# Design review of a nanobody against the nitrite reductase small subunit

The starting design is a 121-residue nanobody that lays its third binding loop, CDR3, along the N-terminal stretch of its target, the small subunit of nitrite reductase (NADH) from Bacillales.

Target sequence: MSVTREMVKVMRLEELKPQIGKEVRVGDESVALFRLSNGEVRAVSNRCPHKNGPLAEGIVSGEFVFCPLHDWKISLTTGEVQKPDDGCIQTYETAVIDGYVYIGGLKEHEKHHPDR

Starting design: QLQLVESGGGLVQPGGSLRLSCAASGFLLTDDDMAWVRQPHGKGLEYIATIDAGGGSTWYSDSVKGRFTISRDNAKNTLYLQMNSLKPEDTAMYYCARLEPLSPDLIEIYKGQGTQVTVSS

Predicted structure:
């Protein structure tokens, strides 16, 4: 049960500096991209659940980003806001292929697997 | 109709080697660029090696460059990944993938079911 996914090329990997987030817009969605210290790429919604703070401008530590407005701590792996705060954000599939960063799951988010 | 079936995974000690195979059906490997993709438990997908449709161009991620080799056998319609000098960090589910360009900035990725590689003492 393999799954076909469409992925959008967004930038060269070298443009994504470690621990410094970068905003990209794909259609109507604002996405924050991060390259973690271990080299892995994460993609999340750029809108913090509290007051829509721009997460691409947040400070990164480990797998977490801190929203620049009120320092909400959010996992870049799961999208979950850490206690004592509450909430979650959309995460997106990423790929690095031939030196380029791709983002997927944008259409999958809209599709849902509803009748399970 | 279209299938990618990976095999050759298993348990291996650090420093060891494995060769993964990916049998393709429903299309010819020479029609599309192909990749090996891995996913460590609880982490995202990492595209580690590609081979273009013509077979003359390969690319490797820095994490595997010099240790892994992608190749294919067109007569058997089978893609291979030779993995040498394996490390615990290489532990992951490994998938074979077809990369079909739909437009300059959009690709469609068809990924197989995967084969588990575990590198542990």
């Amino acid at each position: 049960m393999s799954v076909t996914r469409e992925m959008v090329k967004v930038m060269r990997l070298e443009e994504l500096k470690p621990q410094i987030g970068k905003e990209v817009r794909v259609g109507d969605e604002s996405v924050a991209l991060f390259r973690l210290s271990n080299g892995e790429v994460r993609a999340v919604s750029n809108r913090c659940p509290h007051k829509n703070g721009p997460l691409a401008e947040g400070i990164v530590s480990g797998e977490f980003v801190f929203c620049p407005l009120h320092d909400w701590k959010i996992s870049l792996t799961t999208g979950e806001v850490q206690k004592p705060d509450d909430g979650c954000i959309q995460t997106y599939e990423t790929a690095v292929i031939d030196g380029y960063v791709y983002i997927g799951g944008l259409k999958e988010h809209e599709k849902h697997h509803p009748d399970r | 109709q279209l299938q990618l079936v990976e095999s050759g995974g298993g348990l291996v000690q650090p420093g060891g080697s494995l060769r993964l195979s990916c049998a393709a059906s429903g299309f010819l490997l020479t029609d599309d660029d192909m990749a090996w993709v891995r996913q460590p438990h609880g982490k995202g997908l990492e595209y580690i090696a590609t081979i273009d449709a013509g077979g003359g161009s390969t690319w490797y991620s820095d994490s595997v460059k010099g240790r892994f080799t992608i190749s294919r056998d067109n007569a058997k319609n089978t893609l291979y990944l030779q993995m040498n000098s394996l490390k615990p960090e290489d532990t992951a589910m490994y998938y074979c993938a077809r990369l079909e360009p739909l437009s300059p900035d959009l690709i469609e990725i068809y990924k197989g079911q995967g084969t588990q590689v575990t590198v542990s003492s």

Numbering is sequential along each chain, not by an antibody scheme, and residues are the binder's unless marked as the target's. D105, I107 and I109 pair backbone to backbone with target K9, M7 and R5. L102 and L106 rest against target E6, with E108 nearby, while Y110, K111 and Q113 meet the tip of the target chain. On a neighbouring patch, Y47 and W59 together cover target A95, I97 and D98.

All structures and verdicts here come from prediction, not from measurement. Each step makes replacements in the incumbent, the best design so far.

Step 1. If the binder undergoes D52N and P101K, its complex with the target is predicted to form more readily. Neither position holds a consistent target contact before or after, so contacts do not explain the gain. Both replacements make the binder more positive, which may suit a site with several acidic residues. Both are carried forward.

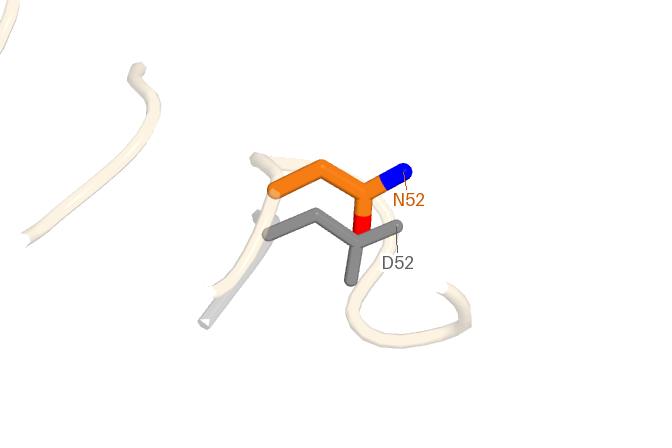
D52N, with the old side chain gray and the new one orange; target residues, blue in the close-ups, are too distant to appear here. Only one of the repeated predictions is pictured each time, with dashes for its possible hydrogen bonds; the description keeps to bonds found in a majority of the models.

Step 2. According to the prediction, L102Y and Y110L make the binder far worse at holding the target. In the incumbent, L102 rests against target E6 and Y110 against target T4. The variant cannot be placed reliably, so it is unclear whether the added bulk at 102 or the lost ring at 110 matters more. The incumbent stays.

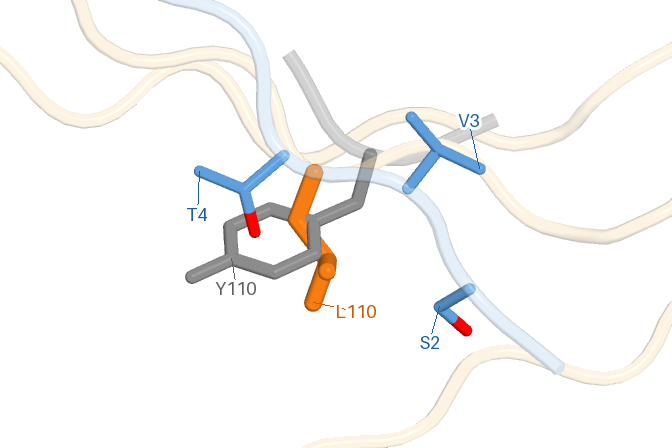
Y110L beside target S2, V3 and T4.

Step 3. With L28S and E108R, the modelled association with the target seems to improve. E108 touches target T4 and E6, putting acid beside acid, whereas R108 forms a salt bridge with that E6. Turning repulsion into attraction is the likely reason, since position 28 in CDR1 stays off the interface, though neither replacement is tested alone. L106 loses its contact with target V8. The variant becomes the incumbent.

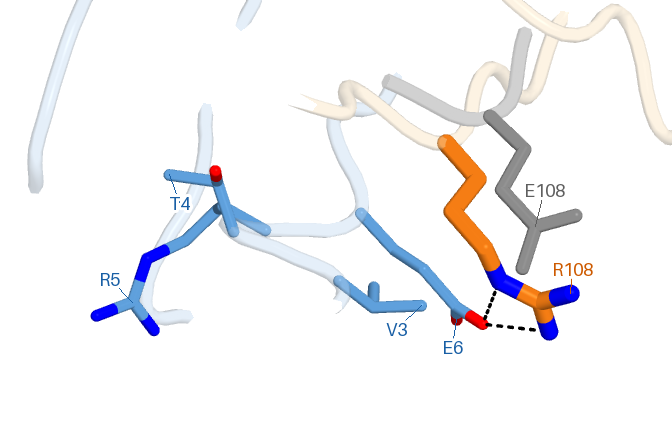
E108R beside target V3, T4, R5 and E6.

Step 4. Checked in silico, L29V with L99V looks like a binder upgrade. At the base of CDR3, L99 only grazes target I97, while V99 sits against it. Position 29 has no lasting contact either way. Elsewhere, G44 gains a hydrogen bond to target E40, T50 bonds to the backbone of target D98, and Y47 reaches target V96. Some contacts go, including the backbone pairing of I109 with target R5. The shorter valine at 99 may let this face of the binder settle closer. Both replacements are kept.

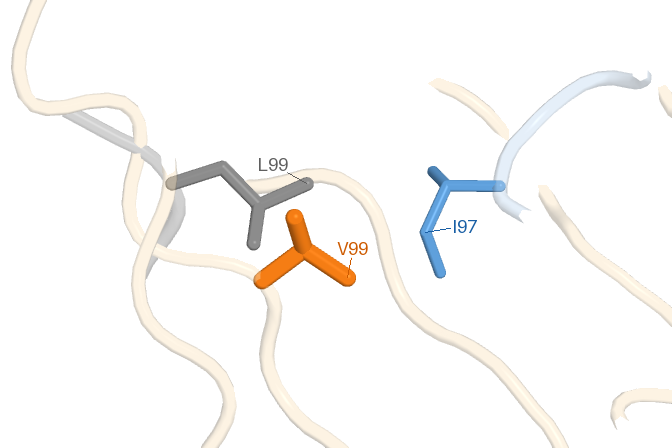
L99V beside target I97.

Step 5. The L106V and I109A change hurts predicted binding severely. L106 spans target E6 and V8, but valine keeps only the former. I109 bonds through its backbone to target T4 and nestles against target M7 and I97, whereas alanine merely brushes target V3 to R5. Both side chains shrink, probably leaving hydrophobic surface uncovered. Neither is kept.

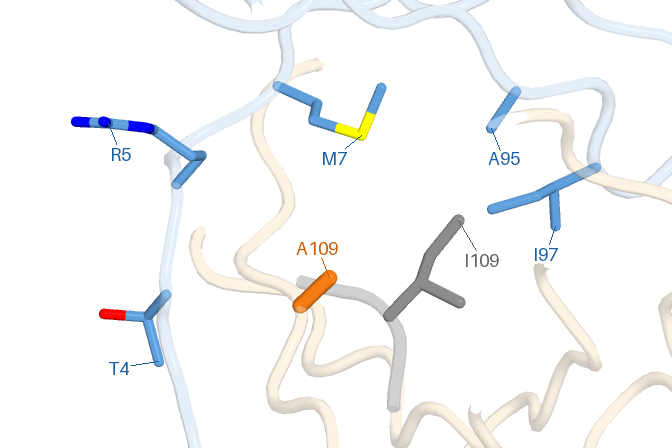
I109A with target T4, R5, M7, A95 and I97.

Step 6. If the binder takes T50A and N52A, the complex is expected to form far less readily. In the incumbent these CDR2 residues both hydrogen-bond to target D98, T50 to its backbone. Alanine side chains cannot make such bonds, and both positions lose touch with the target. Loss of this polar attachment plausibly explains the result, although the step cannot apportion it between them. The incumbent stands.

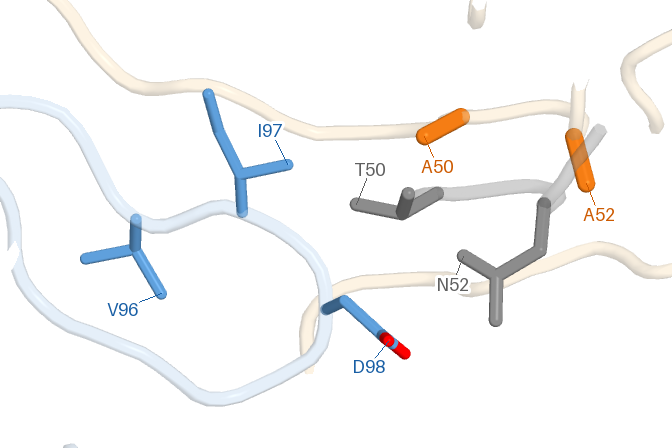
T50A and N52A with target V96, I97 and D98.

Step 7. The prediction is that I109M and Y110W make the binder much worse at holding the target. M109 retains the backbone pairing with target T4 and the contact with target I97, but loses target M7. Y110 lies against target M1 and V3, while tryptophan keeps only the latter, and K111 loses a hydrogen bond to target S2. Shape appears to matter here beyond hydrophobicity alone. The pair is dropped.

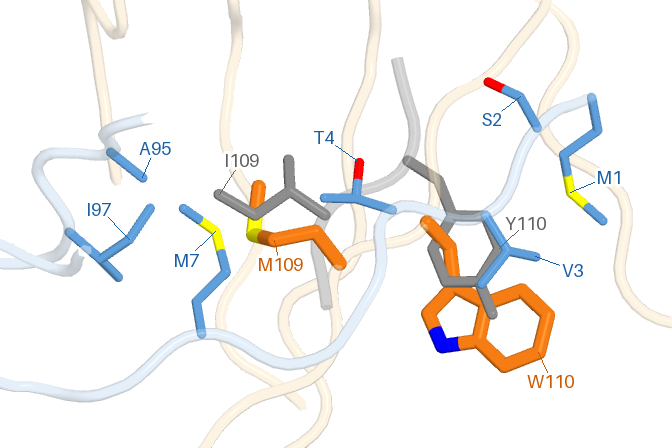
I109M and Y110W with target M1 to T4, M7, A95 and I97.

Step 8. With W59L and I107W, the computed association seems to deteriorate sharply. In the incumbent, W59 spreads over target L13, V96, D98 and G99, and I107 meets target Y102 while pairing with the backbone of target M7. The variant has no dependable placement from which to read new contacts. Leucine may be too small for the first site, or tryptophan too large for the second. The incumbent is unchanged.

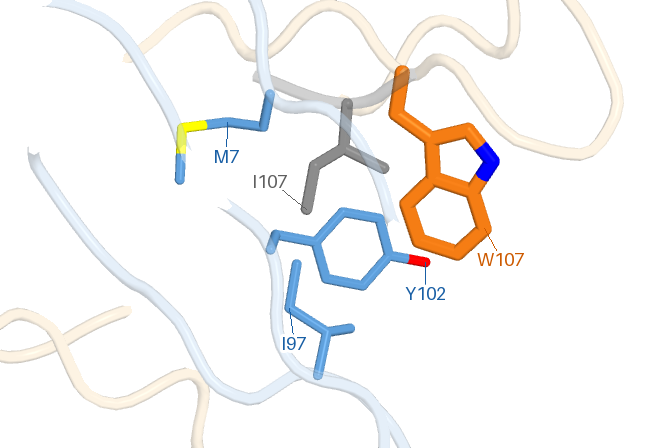
I107W with target M7, I97 and Y102.

Step 9. In silico, A35T with L106G looks like a downgrade. A35 only skims target I97, and threonine makes no regular contact. Glycine at 106 gives up the leucine's contacts with target E6 and V8, leaving a faint touch on target M7, and may also loosen the paired strand. The hydrogen bonds from G44 to target E40 and from T50 to target D98 disappear too. Neither replacement carries forward.

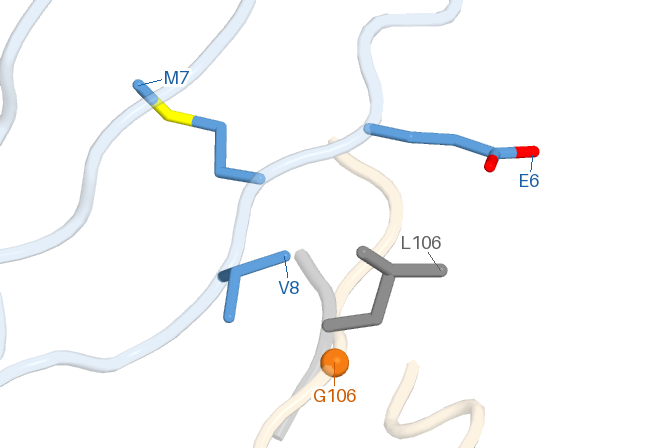
L106G beside target E6, M7 and V8.

Step 10. The I107E and R108Q change greatly hurts predicted binding. It puts an acid where isoleucine meets target Y102 and removes the positive charge that pairs with target E6. The variant's position on the target is uncertain, so the explanation rests on chemistry: a carboxylate is costly to bury, and glutamine cannot form a salt bridge. The incumbent remains.

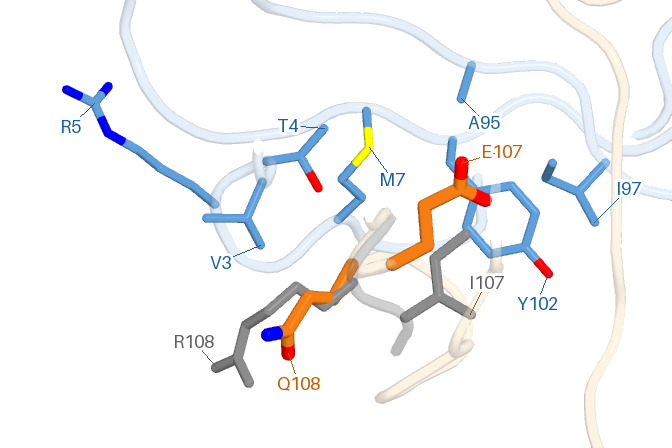
I107E and R108Q, laid onto the incumbent's pose, with target residues including V3, R5, M7, I97 and Y102.

Step 11. If the binder undergoes M34T and N52D, the complex is predicted to form about as readily. Position 34 is off the interface with either residue. Restoring aspartate at 52 removes its hydrogen bond to target D98, and G44 loses its bond to target E40, so neither bond seems essential. This hints that P101K matters more in step 1, and T50A in step 6, though M34T clouds the comparison. The incumbent keeps its place.

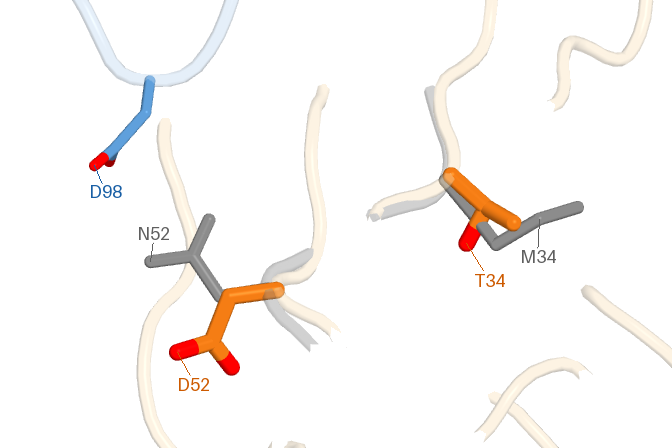
N52D and M34T with target D98.

Step 12. According to the prediction, I109R and Y110F leave the binder far worse at holding the target. R109 abandons the isoleucine's contacts with target M7 and I97. It forms a salt bridge with target E93 and pairs with the backbone of target R5, but also lies near that residue's positive charge. F110 meets target T4 instead of target M1 and V3, and the binder shifts as a whole. The new salt bridge apparently cannot make up for the disturbed fit. Both replacements are dropped.

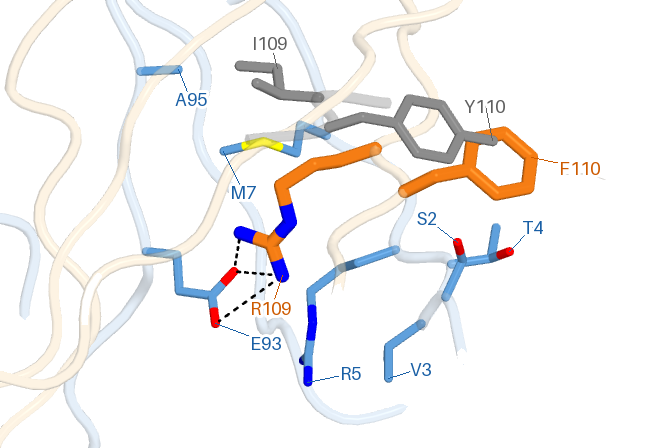
I109R and Y110F with target S2 to R5, M7, E93 and A95.

Step 13. With N52H and D105V, the modelled association seems to deteriorate. H52 still hydrogen-bonds to target D98, and V105 still pairs with the backbone of target K9, so the local contacts do not explain the decline. Farther away, L2 and L4 lose target M1, while I109 regains its pairing with target R5. The incumbent is retained.

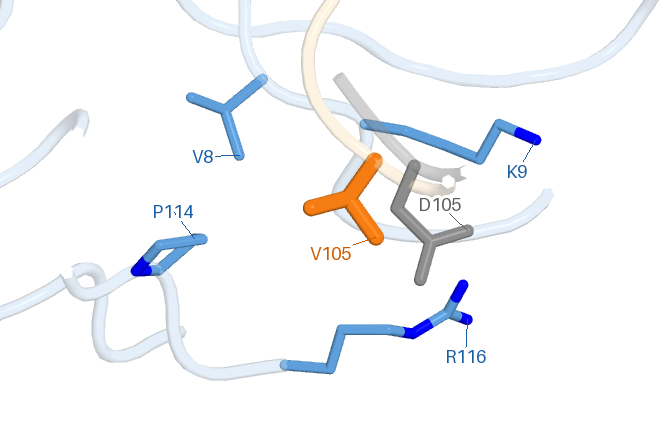
D105V, with the old binder laid onto the new pose, near target V8, K9, P114 and R116.

Step 14. Checked computationally, L106M with I107T looks like a major downgrade. M106 keeps target E6 but loses target V8. T107 preserves the backbone pairing and touches target M7 and Y102, yet brings a hydroxyl into a largely hydrophobic spot, and I109 comes away from target I97. Backbone pairing seems insufficient without well-fitted nonpolar side chains around it. Neither replacement is adopted.

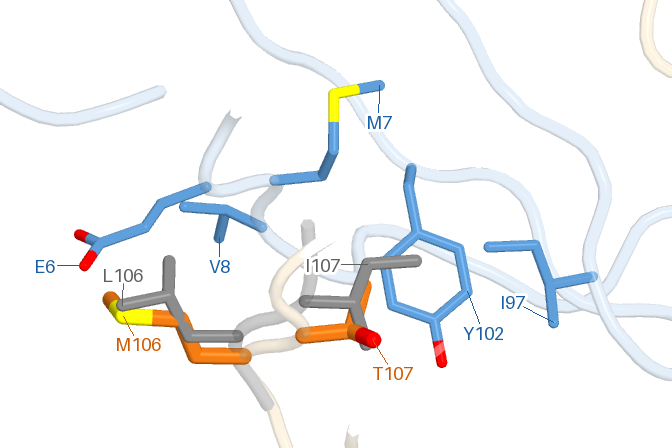
I107T and L106M with target E6, M7, V8, I97 and Y102.

Step 15. The W59I and L106R change hurts computed binding badly. R106 keeps the leucine's contacts with target E6 and V8 and adds a salt bridge to the former. I59, however, retains only target D98 from the broad patch under the tryptophan, and T50 and N52 lose their hydrogen bonds to that residue. The contacts point toward the missing ring, although a cost from arginine cannot be excluded. The incumbent stays.

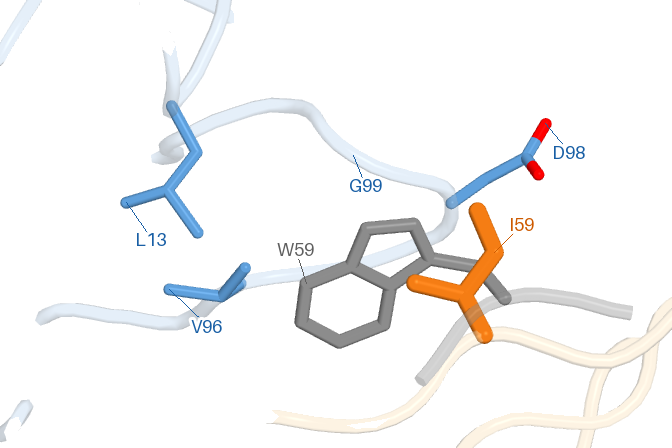
W59I with target L13, V96, D98 and G99.

Step 16. If the binder takes L102Y and R108K, the complex is predicted to form much less readily. Tyrosine only grazes target E6, where leucine sits against it. K108 keeps the contact with target V3 but loses the salt bridge to target E6, perhaps because lysine lacks arginine's reach and broad charged group. A new backbone hydrogen bond from P104 to target K9 does not rescue the variant, which is set aside.

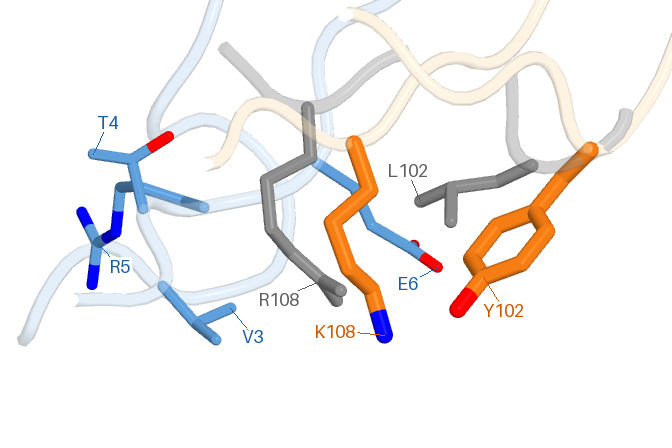
R108K and L102Y with target V3, T4, R5 and E6.

Step 17. By the prediction, D105Y and L106V make the binder far worse at holding the target. Y105 maintains the backbone pairing with target K9, but V106 loses target E6 and only skims target M7 and V8. L2 and L4 also leave target M1. As in step 5, valine may be too short at 106, though each time it comes with another replacement. The incumbent stands.

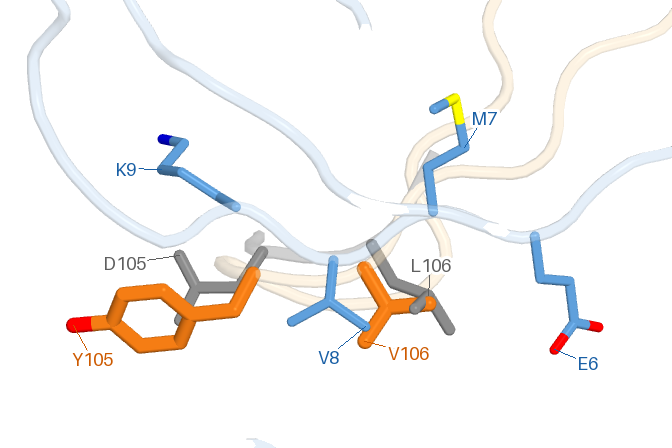
D105Y and L106V with target E6, M7, V8 and K9.

The best design overall is the one from step 4, carrying L28S, L29V, D52N, L99V, P101K and E108R. It is predicted to bind far better than the start, and its interface is modelled with confidence.

Final design: QLQLVESGGGLVQPGGSLRLSCAASGFSVTDDDMAWVRQPHGKGLEYIATINAGGGSTWYSDSVKGRFTISRDNAKNTLYLQMNSLKPEDTAMYYCARVEKLSPDLIRIYKGQGTQVTVSS

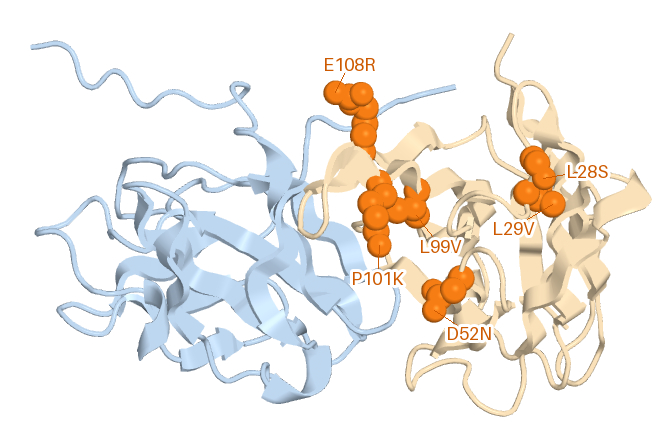
The final complex, with the target pale blue, the binder pale orange and the side chains that differ from the start as orange spheres.

The predictions favor a binder that runs a strand along the target's N-terminal stretch, with D105, I107, I109 and K111 pairing to the backbone of target K9, M7, T4 and S2. Along that strand they favor leucine at 106 over target E6 and V8, isoleucine at 107 against target Y102, and isoleucine at 109 against target M7 and I97. Target E6 is best met by arginine at 108 with leucine at 102, and target M1 and V3 by tyrosine at 110.

Around target V96 to G99, they favor the broad ring of W59, a compact valine at 99 and a hydrogen-bonding threonine at 50, while the bond from N52 appears dispensable. Y47 on this patch and the salt bridge from D62 to target R35 also belong to the interface, but are never varied.

The predictions disfavor variants that put an acid beside target E6, shrink 59, 106 or 109, put tyrosine at 102, or make 107 polar or bulky. Even conservative replacements along the strand fare poorly, and a new salt bridge does not rescue variants that lose hydrophobic contact. Because the replacements come in pairs, each preference at a single position remains an inference.